# Shaping a nanobody against a Sel1 repeat

The target was a Sel1 repeat from Budvicia aquatica: MNNPDINLSTILSDVFKKTSKKAEQGNADEQFHLGIMYVMGHGTDRDFTKARLWFEKAANQDNSLAKTAVAYLDKINPVA

The starting nanobody, numbered sequentially along its chain, was: EVQLVESGGGLVQPGGSLRLSCAASGRLDYTLEGGWYRQAPGKGRELVAGIDYRRGTTGYADSVKGRFTISRDNAKNTLYLQMNSLRPEDTAVYYCAFEVLHINPNMIIATLYWGQGTLVTVSS

Backbone model:
Amino acid sequence: MNNPDINLSTILSDVFKKTSKKAEQGNADEQFHLGIMYVMGHGTDRDFTKARLWFEKAANQDNSLAKTAVAYLDKINPVA
Amino acid sequence: EVQLVESGGGLVQPGGSLRLSCAASGRLDYTLEGGWYRQAPGKGRELVAGIDYRRGTTGYADSVKGRFTISRDNAKNTLYLQMNSLRPEDTAVYYCAFEVLHINPNMIIATLYWGQGTLVTVSS
């Protein structure tokens, strides 16, 4: 979806900053969400490498959606 | 699959209030964002208010700040828009939208779902 106005961009930028802070503090659900934000480019540039790192942190804490996300990333970008 | 049904639109005088509701049903395993958009006659669709589902962070178009409030009820999968101090320029079809993450080992996809719209008319 196009992001046609500054208000939506402002929401996502703020969400990214707050999500990043909680993810750095070790919250697994926030780590998963931060990974999604990197996949989608929400509040940040898309970055599948950073997304994987955050998904792995969340998956190591038994976040089931993060485990699924790592499996997806392994499928589309297998390690050579 | 997600279905959205808006309600609460109608005719109201300037200065009046309306409360819009958007009931979501279907597979809402992980909701990213909810929002209200509007489309006035002859205009494009514009964002009115948005809410990040997980954190509850809200944002508003400048034209509605201080008059409109977006909120959610997680137990009912319902998004609300409280519209106060309505003006004739608020006349539009109002649409709710949910951005829902669909995730499995074969896909990570965010899909934006739209309701059919509810008409709000503010007439002096």

Every structure and every change in binding described here came from prediction rather than measurement.

## CDR3 and the helix around target Thr68

Round 1 made the swap I103V in CDR3, and with it in place the binder was predicted to bind worse. Binder Ile103 had rested against target Phe32, Thr68 and Ala69, whereas valine, one carbon smaller, held only Thr68. This largely nonpolar patch seemed to need the longer reach. The starting design remained the parent sequence.

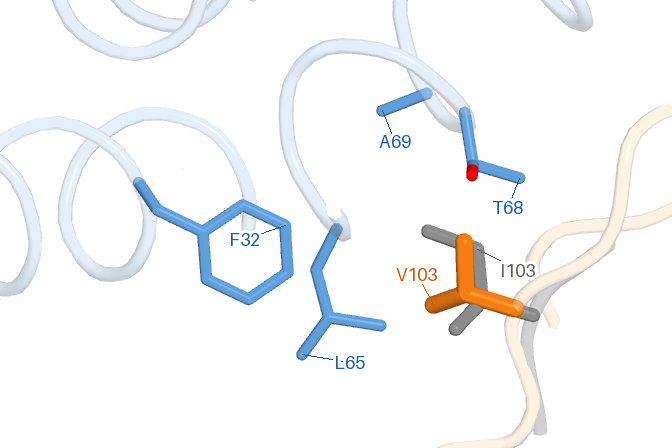
I103V beside target Phe32, Leu65, Thr68 and Ala69, with the old side chain gray, the new one orange and target residues blue. These views use one predicted model apiece and draw its polar contacts as dashes; the description keeps to bonds found in a majority of the models.

In round 2, the P105E variant was expected to bind about as well as the parent sequence. CDR3 Pro105 had leaned on target Thr68, while glutamate only grazed that helix and formed no salt bridge with target Lys75. Like every tie, it was not carried forward.

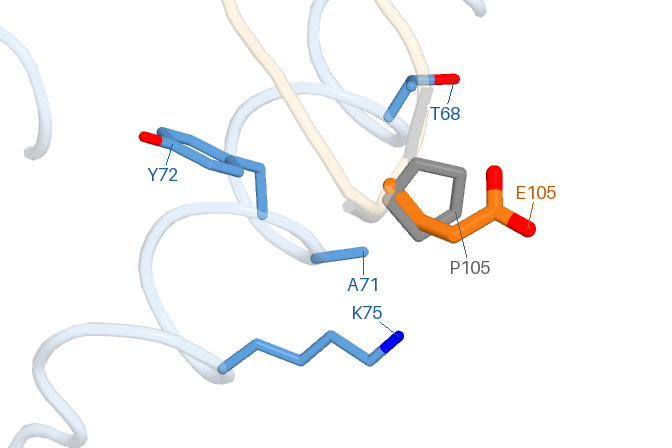
P105E near target Thr68, Ala71, Tyr72 and Lys75.

Round 3 tried G50L+I103F+N104Q, which the prediction placed far below the parent sequence. CDR2 Gly50 and CDR3 Asn104 had made only glancing contacts, so crowding by phenylalanine at the well-packed position 103 was one possible cause. The variant could not be positioned reliably, however, so no contacts could confirm this.

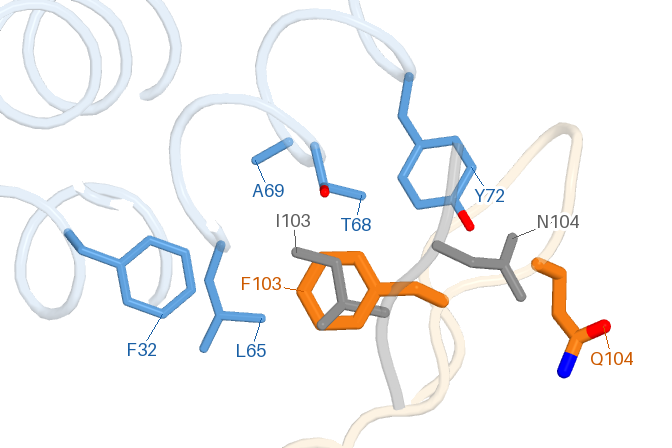
I103F+N104Q with target Phe32, Leu65, Thr68, Ala69 and Tyr72.

## The rim formed by the three loops

In round 4, the E33P+R55V+N106D variant's predicted engagement remained steady. In CDR1, Pro33 settled against target Ile11 and Leu12, where glutamate had made little contact. In CDR2, Val55 gave up arginine's salt bridge to target Glu30, while in CDR3, Asp106 turned a hydrogen bond with target Lys75 into a salt bridge. Gains and losses may have cancelled.

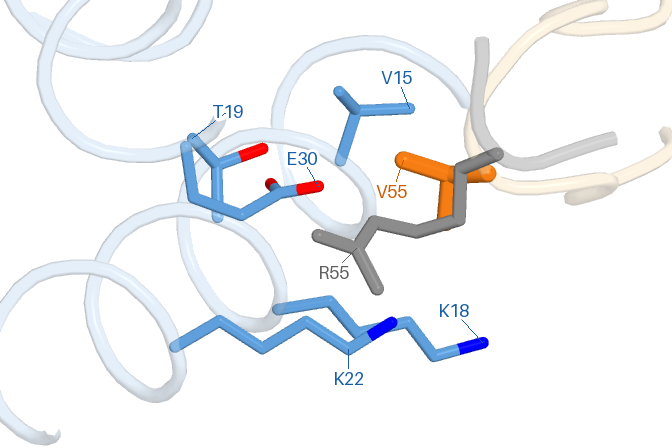
R55V among target Val15, Lys18, Thr19, Lys22 and Glu30.

With Y30S+G50L+D52E in place in round 5, the binder was modelled to bind about the same. CDR1 Tyr30 had lain against target Phe32, His33 and Leu65, but serine merely brushed His33. In CDR2, Leu50 added little and Glu52 kept aspartate's contact with target Val15. New hydrogen bonds from binder Arg54 and Arg55 to target Thr19 perhaps offset the missing ring.

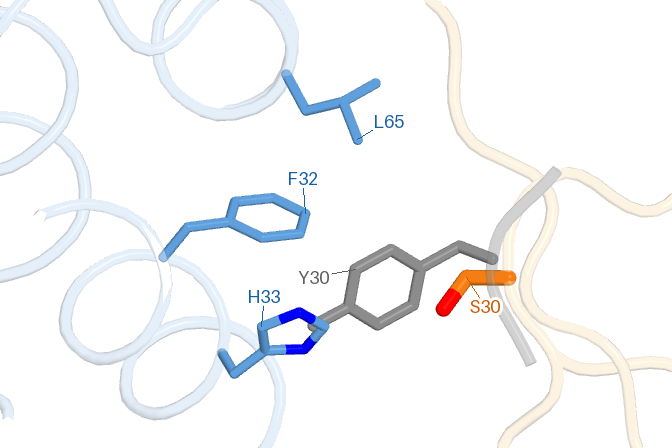
Y30S facing target Phe32, His33 and Leu65.

Round 6's variant, L32Q+T58L+P105Y, was expected to bind far less avidly than the parent sequence. The swaps fell one in each loop, and of the original residues only Pro105 had made a firm contact, with target Thr68. No dependable structure of the complex emerged to explain the drop.

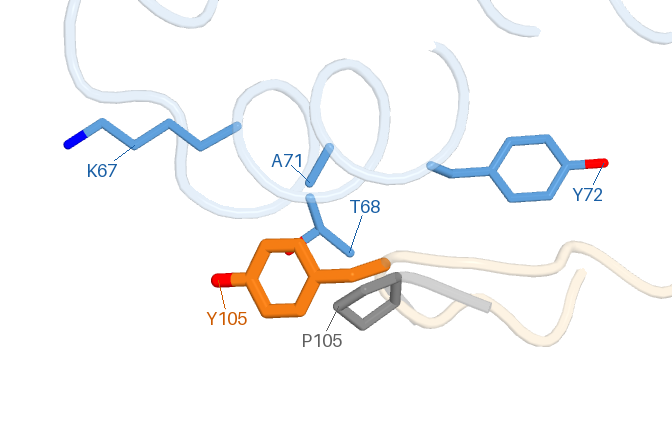
P105Y, with the variant overlaid on the earlier design's pose, near target Lys67, Thr68, Ala71 and Tyr72.

Round 7 took P105Y alone, and the prediction put it level with the parent sequence. Tyrosine exchanged proline's contact with target Thr68 for one with Ala71, a turn along the helix. Since the ring was tolerated, round 6's loss probably involved L32Q, T58L or the combination of swaps.

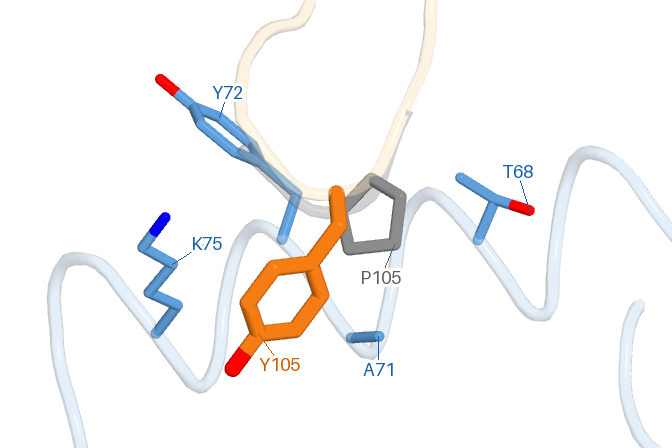
P105Y alongside target Thr68, Ala71, Tyr72 and Lys75.

## CDR2 and the surface around target Lys18

In round 8, the R55Y variant's predicted engagement intensified. Binder Arg55 had touched target Lys18 and formed a salt bridge with Glu30. Tyrosine retained Glu30 through a hydrogen bond and spread its ring over target Val15, Lys18 and Lys22. Lysine's long hydrocarbon stem is a useful packing surface, which may explain why a ring with a polar tip suited this site. Elsewhere, binder Arg54 gained a hydrogen bond to target Thr19, and binder Tyr30 lost its bond to target His33. This variant became the parent sequence.

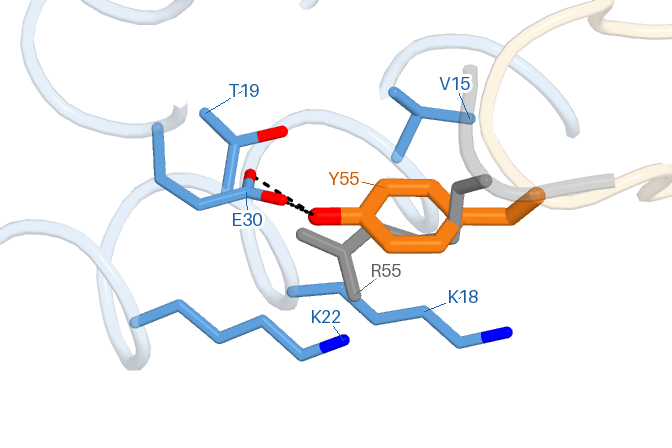
R55Y among target Val15, Lys18, Thr19, Lys22 and Glu30.

With Y55K+T57I+N104Q in place in round 9, the binder was predicted to bind far worse. Lys55 formed a salt bridge with target Glu30 but surrendered tyrosine's broad packing, and binder Arg54 lost its own links to target Glu30 and Thr19. Ile57 met target Asp14, Val15 and Lys18 instead of threonine's partner Ile11, while Gln104 stayed peripheral. The adjacent positive charges may have competed, though no swap was isolated.

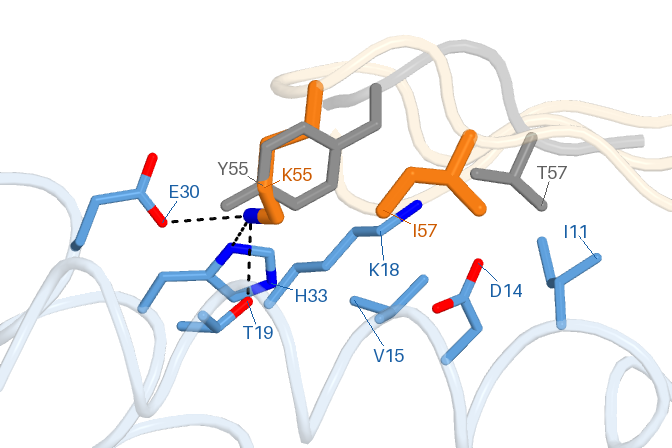
Y55K+T57I with target Ile11, Asp14, Val15, Lys18, Thr19, Glu30 and His33.

## CDR1, CDR3 and the face from target Phe32 to Lys75

Round 10's Y30H+Y55W+I108Y variant was expected to bind far less avidly than the parent sequence. His30 loosened the contact with target Leu65, and Trp55 kept tyrosine's packing but hydrogen-bonded to target Thr19 instead of Glu30. Tyr108 reached beyond target Ala69 and Tyr72 to Phe32, Ile36 and Thr68, while binder Ile103 lost Phe32 and binder Pro105 lost Thr68. The larger ring apparently won contacts at its neighbours' expense.

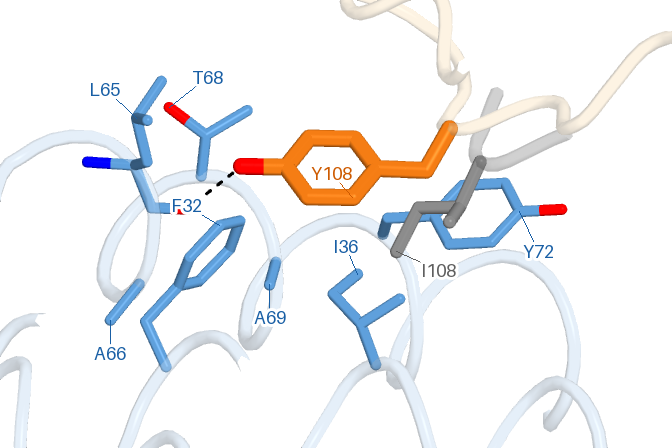
I108Y amid target Phe32, Ile36, Leu65, Thr68, Ala69 and Tyr72.

Round 11 tried Y30G+I51V+I108V, which was computed to be level with the parent sequence. Gly30 relinquished target Leu65, CDR2 Val51 remained marginal, and Val108 kept target Tyr72 but lost Ala69. Binder Ile103 picked up Leu65, perhaps compensating. As in round 5, the ring at position 30 looked dispensable.

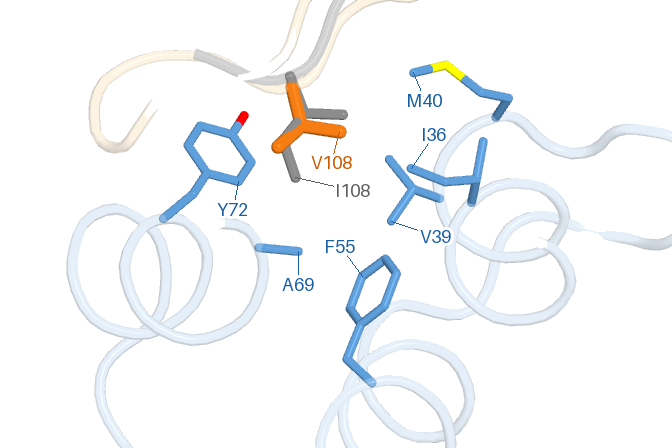
I108V near target Ile36, Val39, Met40, Phe55, Ala69 and Tyr72.

In round 12, the G34A+L101A+N106D variant's modelled engagement strengthened. Asp106 formed a salt bridge with target Lys75, which asparagine had only skimmed in the parent sequence. Ala101 shed leucine's contact with target Ile36, and Ala34, like glycine, had no stable target contact. Binder Tyr30 also regained target Phe32 and His33, so the benefit could have come from charge pairing, resettled loops or both. All three swaps were carried forward.

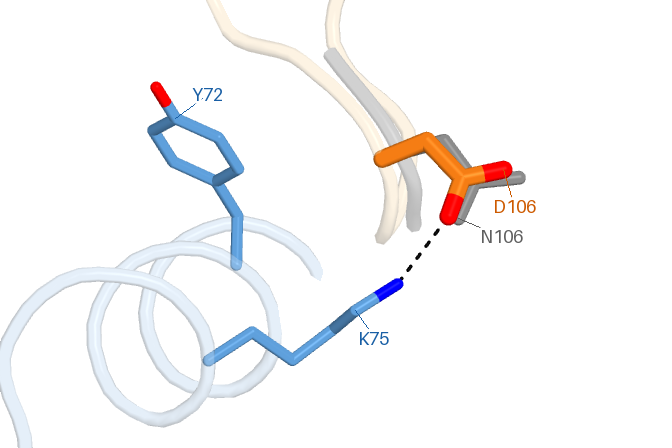
N106D beside target Tyr72 and Lys75.

## CDR1, CDR2 and the face from target Ile11 to His33

With T58A in place in round 13, the binder was predicted to bind about the same. Threonine and alanine alike scarcely reached target Ile11, suggesting that this CDR2 side chain contributed little. The parent sequence stood.

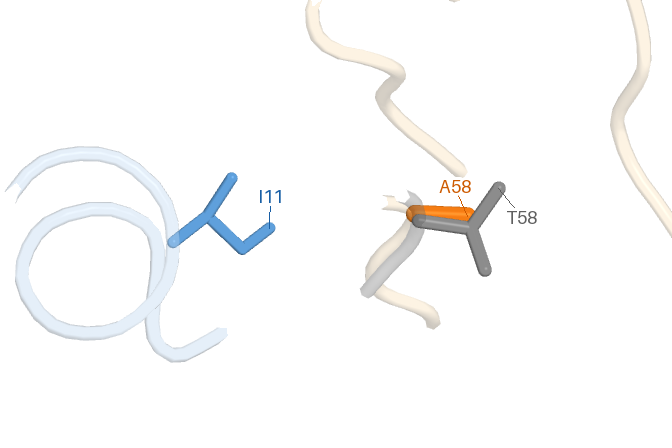
T58A near target Ile11.

Round 14's E33L+R54F+A110S variant was expected to bind more avidly than the parent sequence. Leu33 nestled against target Leu12, plausibly a better match for that greasy surface than charged glutamate. Phe54 replaced arginine's salt bridge with packing against target Glu30 and kept target His33, while Ser110 preserved alanine's contact with target Met40. Binder Leu32 and Glu99 also engaged target His42. The credit could not be divided, and all three swaps entered the parent sequence.

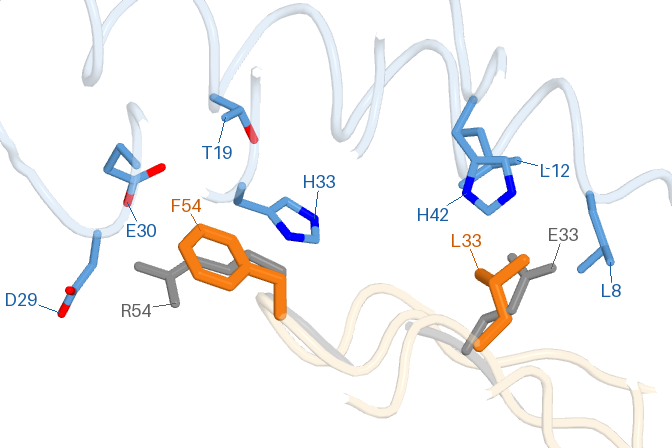
R54F+E33L with target Leu8, Leu12, Thr19, Asp29, Glu30, His33 and His42.

Round 15 tried D52Y+I103T+I109L, which the prediction ranked far below the parent sequence. Tyr52 added target Leu12 and His33 to aspartate's contact with Val15, but binder Leu33, Leu47 and Thr57 lost their packing along the target's first helix, as if wedged away. The small, polar Thr103 also let go of target Phe32 and Ile36, while Leu109 remained peripheral.

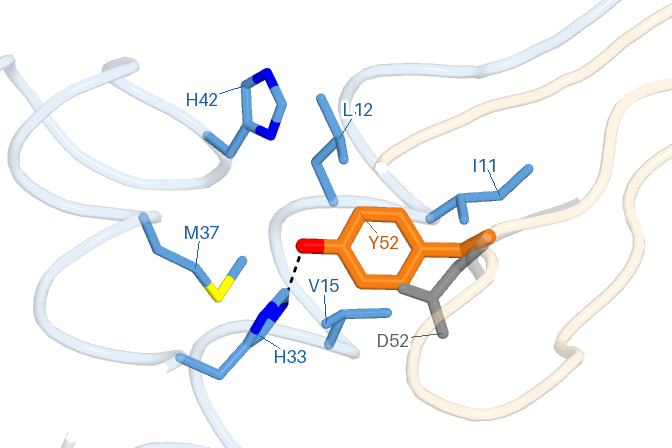
D52Y among target Ile11, Leu12, Val15, His33, Met37 and His42.

## CDR3 and the surface around target Tyr72

In round 16, the I103Y+D106L+I108W variant's predicted engagement faded. Tyr103 left target Phe32 and Ile36 for Tyr72, while Trp108 moved the opposite way, abandoning target Ala69 and Tyr72. Leu106 could not keep the salt bridge to target Lys75. The two large rings seemed to fit less well than the branched isoleucines.

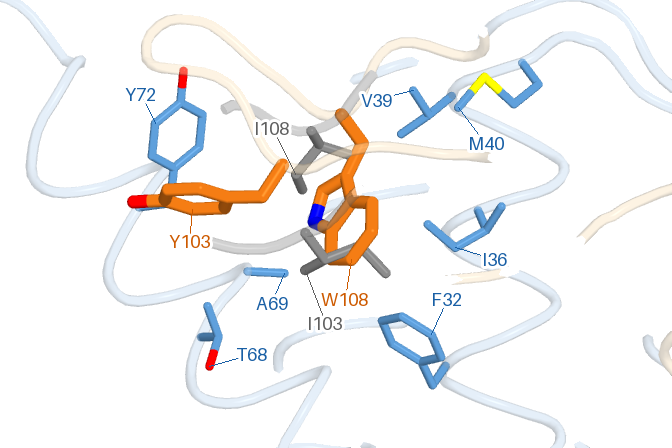
I108W+I103Y with target Phe32, Ile36, Val39, Met40, Thr68, Ala69 and Tyr72.

With I103H+M107I+S110V in place in round 17, the binder was modelled to bind far worse. His103 touched target Leu65 in place of Phe32, Ile36 and Thr68, and binder Tyr30 and Leu32 lost contacts too. Ile107 gained target Tyr72 and Val110 kept target Met40, so the polar ring at position 103 was the likeliest cause.

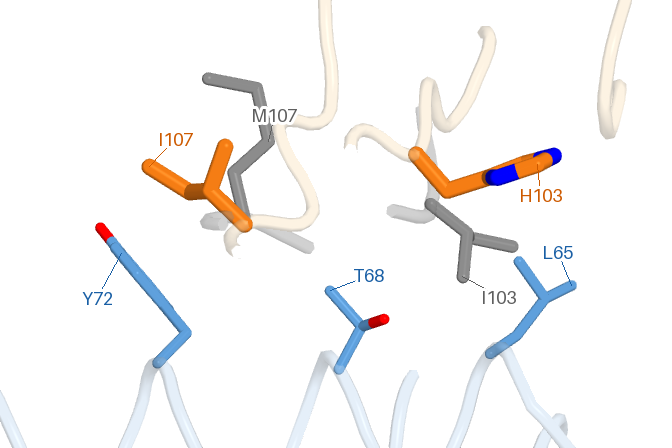
I103H+M107I, with the old binder overlaid on the new pose, near target Leu65, Thr68 and Tyr72.

Round 18's D106L variant was expected to bind about as well as the parent sequence, which was retained. Leucine lost the salt bridge and only brushed target Tyr72 and Lys75. Exposed salt bridges often yield little because water solvates both partners well. The tie pointed to the aromatic swaps in round 16, and cautioned against crediting round 12 to N106D alone.

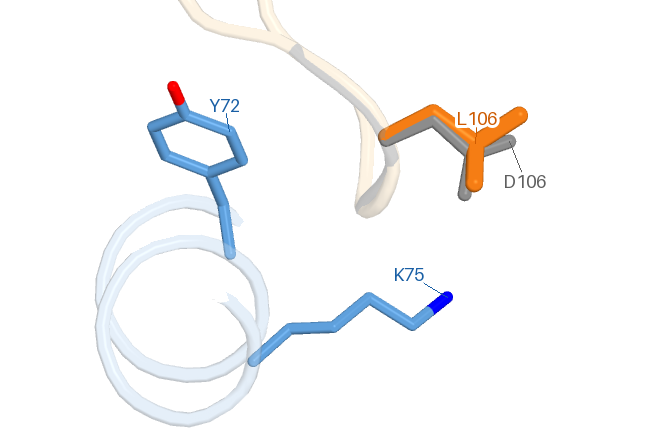
D106L beside target Tyr72 and Lys75.

## The whole interface

The best design came from round 14 and carried E33L+G34A+R54F+R55Y+L101A+N106D+A110S. It was predicted to bind far better than the start, with a confidently modelled interface.

Its sequence was: EVQLVESGGGLVQPGGSLRLSCAASGRLDYTLLAGWYRQAPGKGRELVAGIDYFYGTTGYADSVKGRFTISRDNAKNTLYLQMNSLRPEDTAVYYCAFEVAHINPDMIISTLYWGQGTLVTVSS

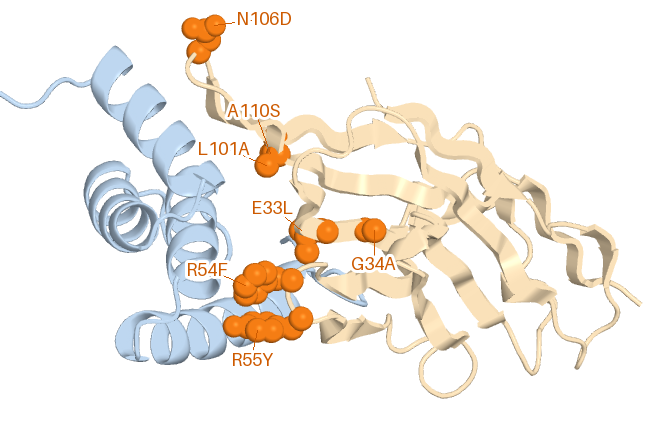
The final complex, with the target pale blue, the binder pale orange and side chains that differ from the start as orange spheres.

The predictions favored well-fitted packing over added charge. Binder position 55 did best with tyrosine, which covered target Val15 and Lys18 while hydrogen-bonding to Thr19 and Glu30. Nonpolar Leu33 and Phe54, introduced together with Ser110, were favored against target Leu12 and His33 respectively. In CDR3, the preference was for branched, medium-sized side chains: Ile103 on target Phe32, Ile36 and Thr68, and Ile108 on target Ala69 and Tyr72. Binder positions 30, 105 and 106 were more forgiving.

The predictions argued most consistently against replacing binder Ile103, since every variant that did so fell back. They also disfavored combinations containing lysine at 55 or large rings at 52 or 108, where new contacts came with the loss of existing ones nearby.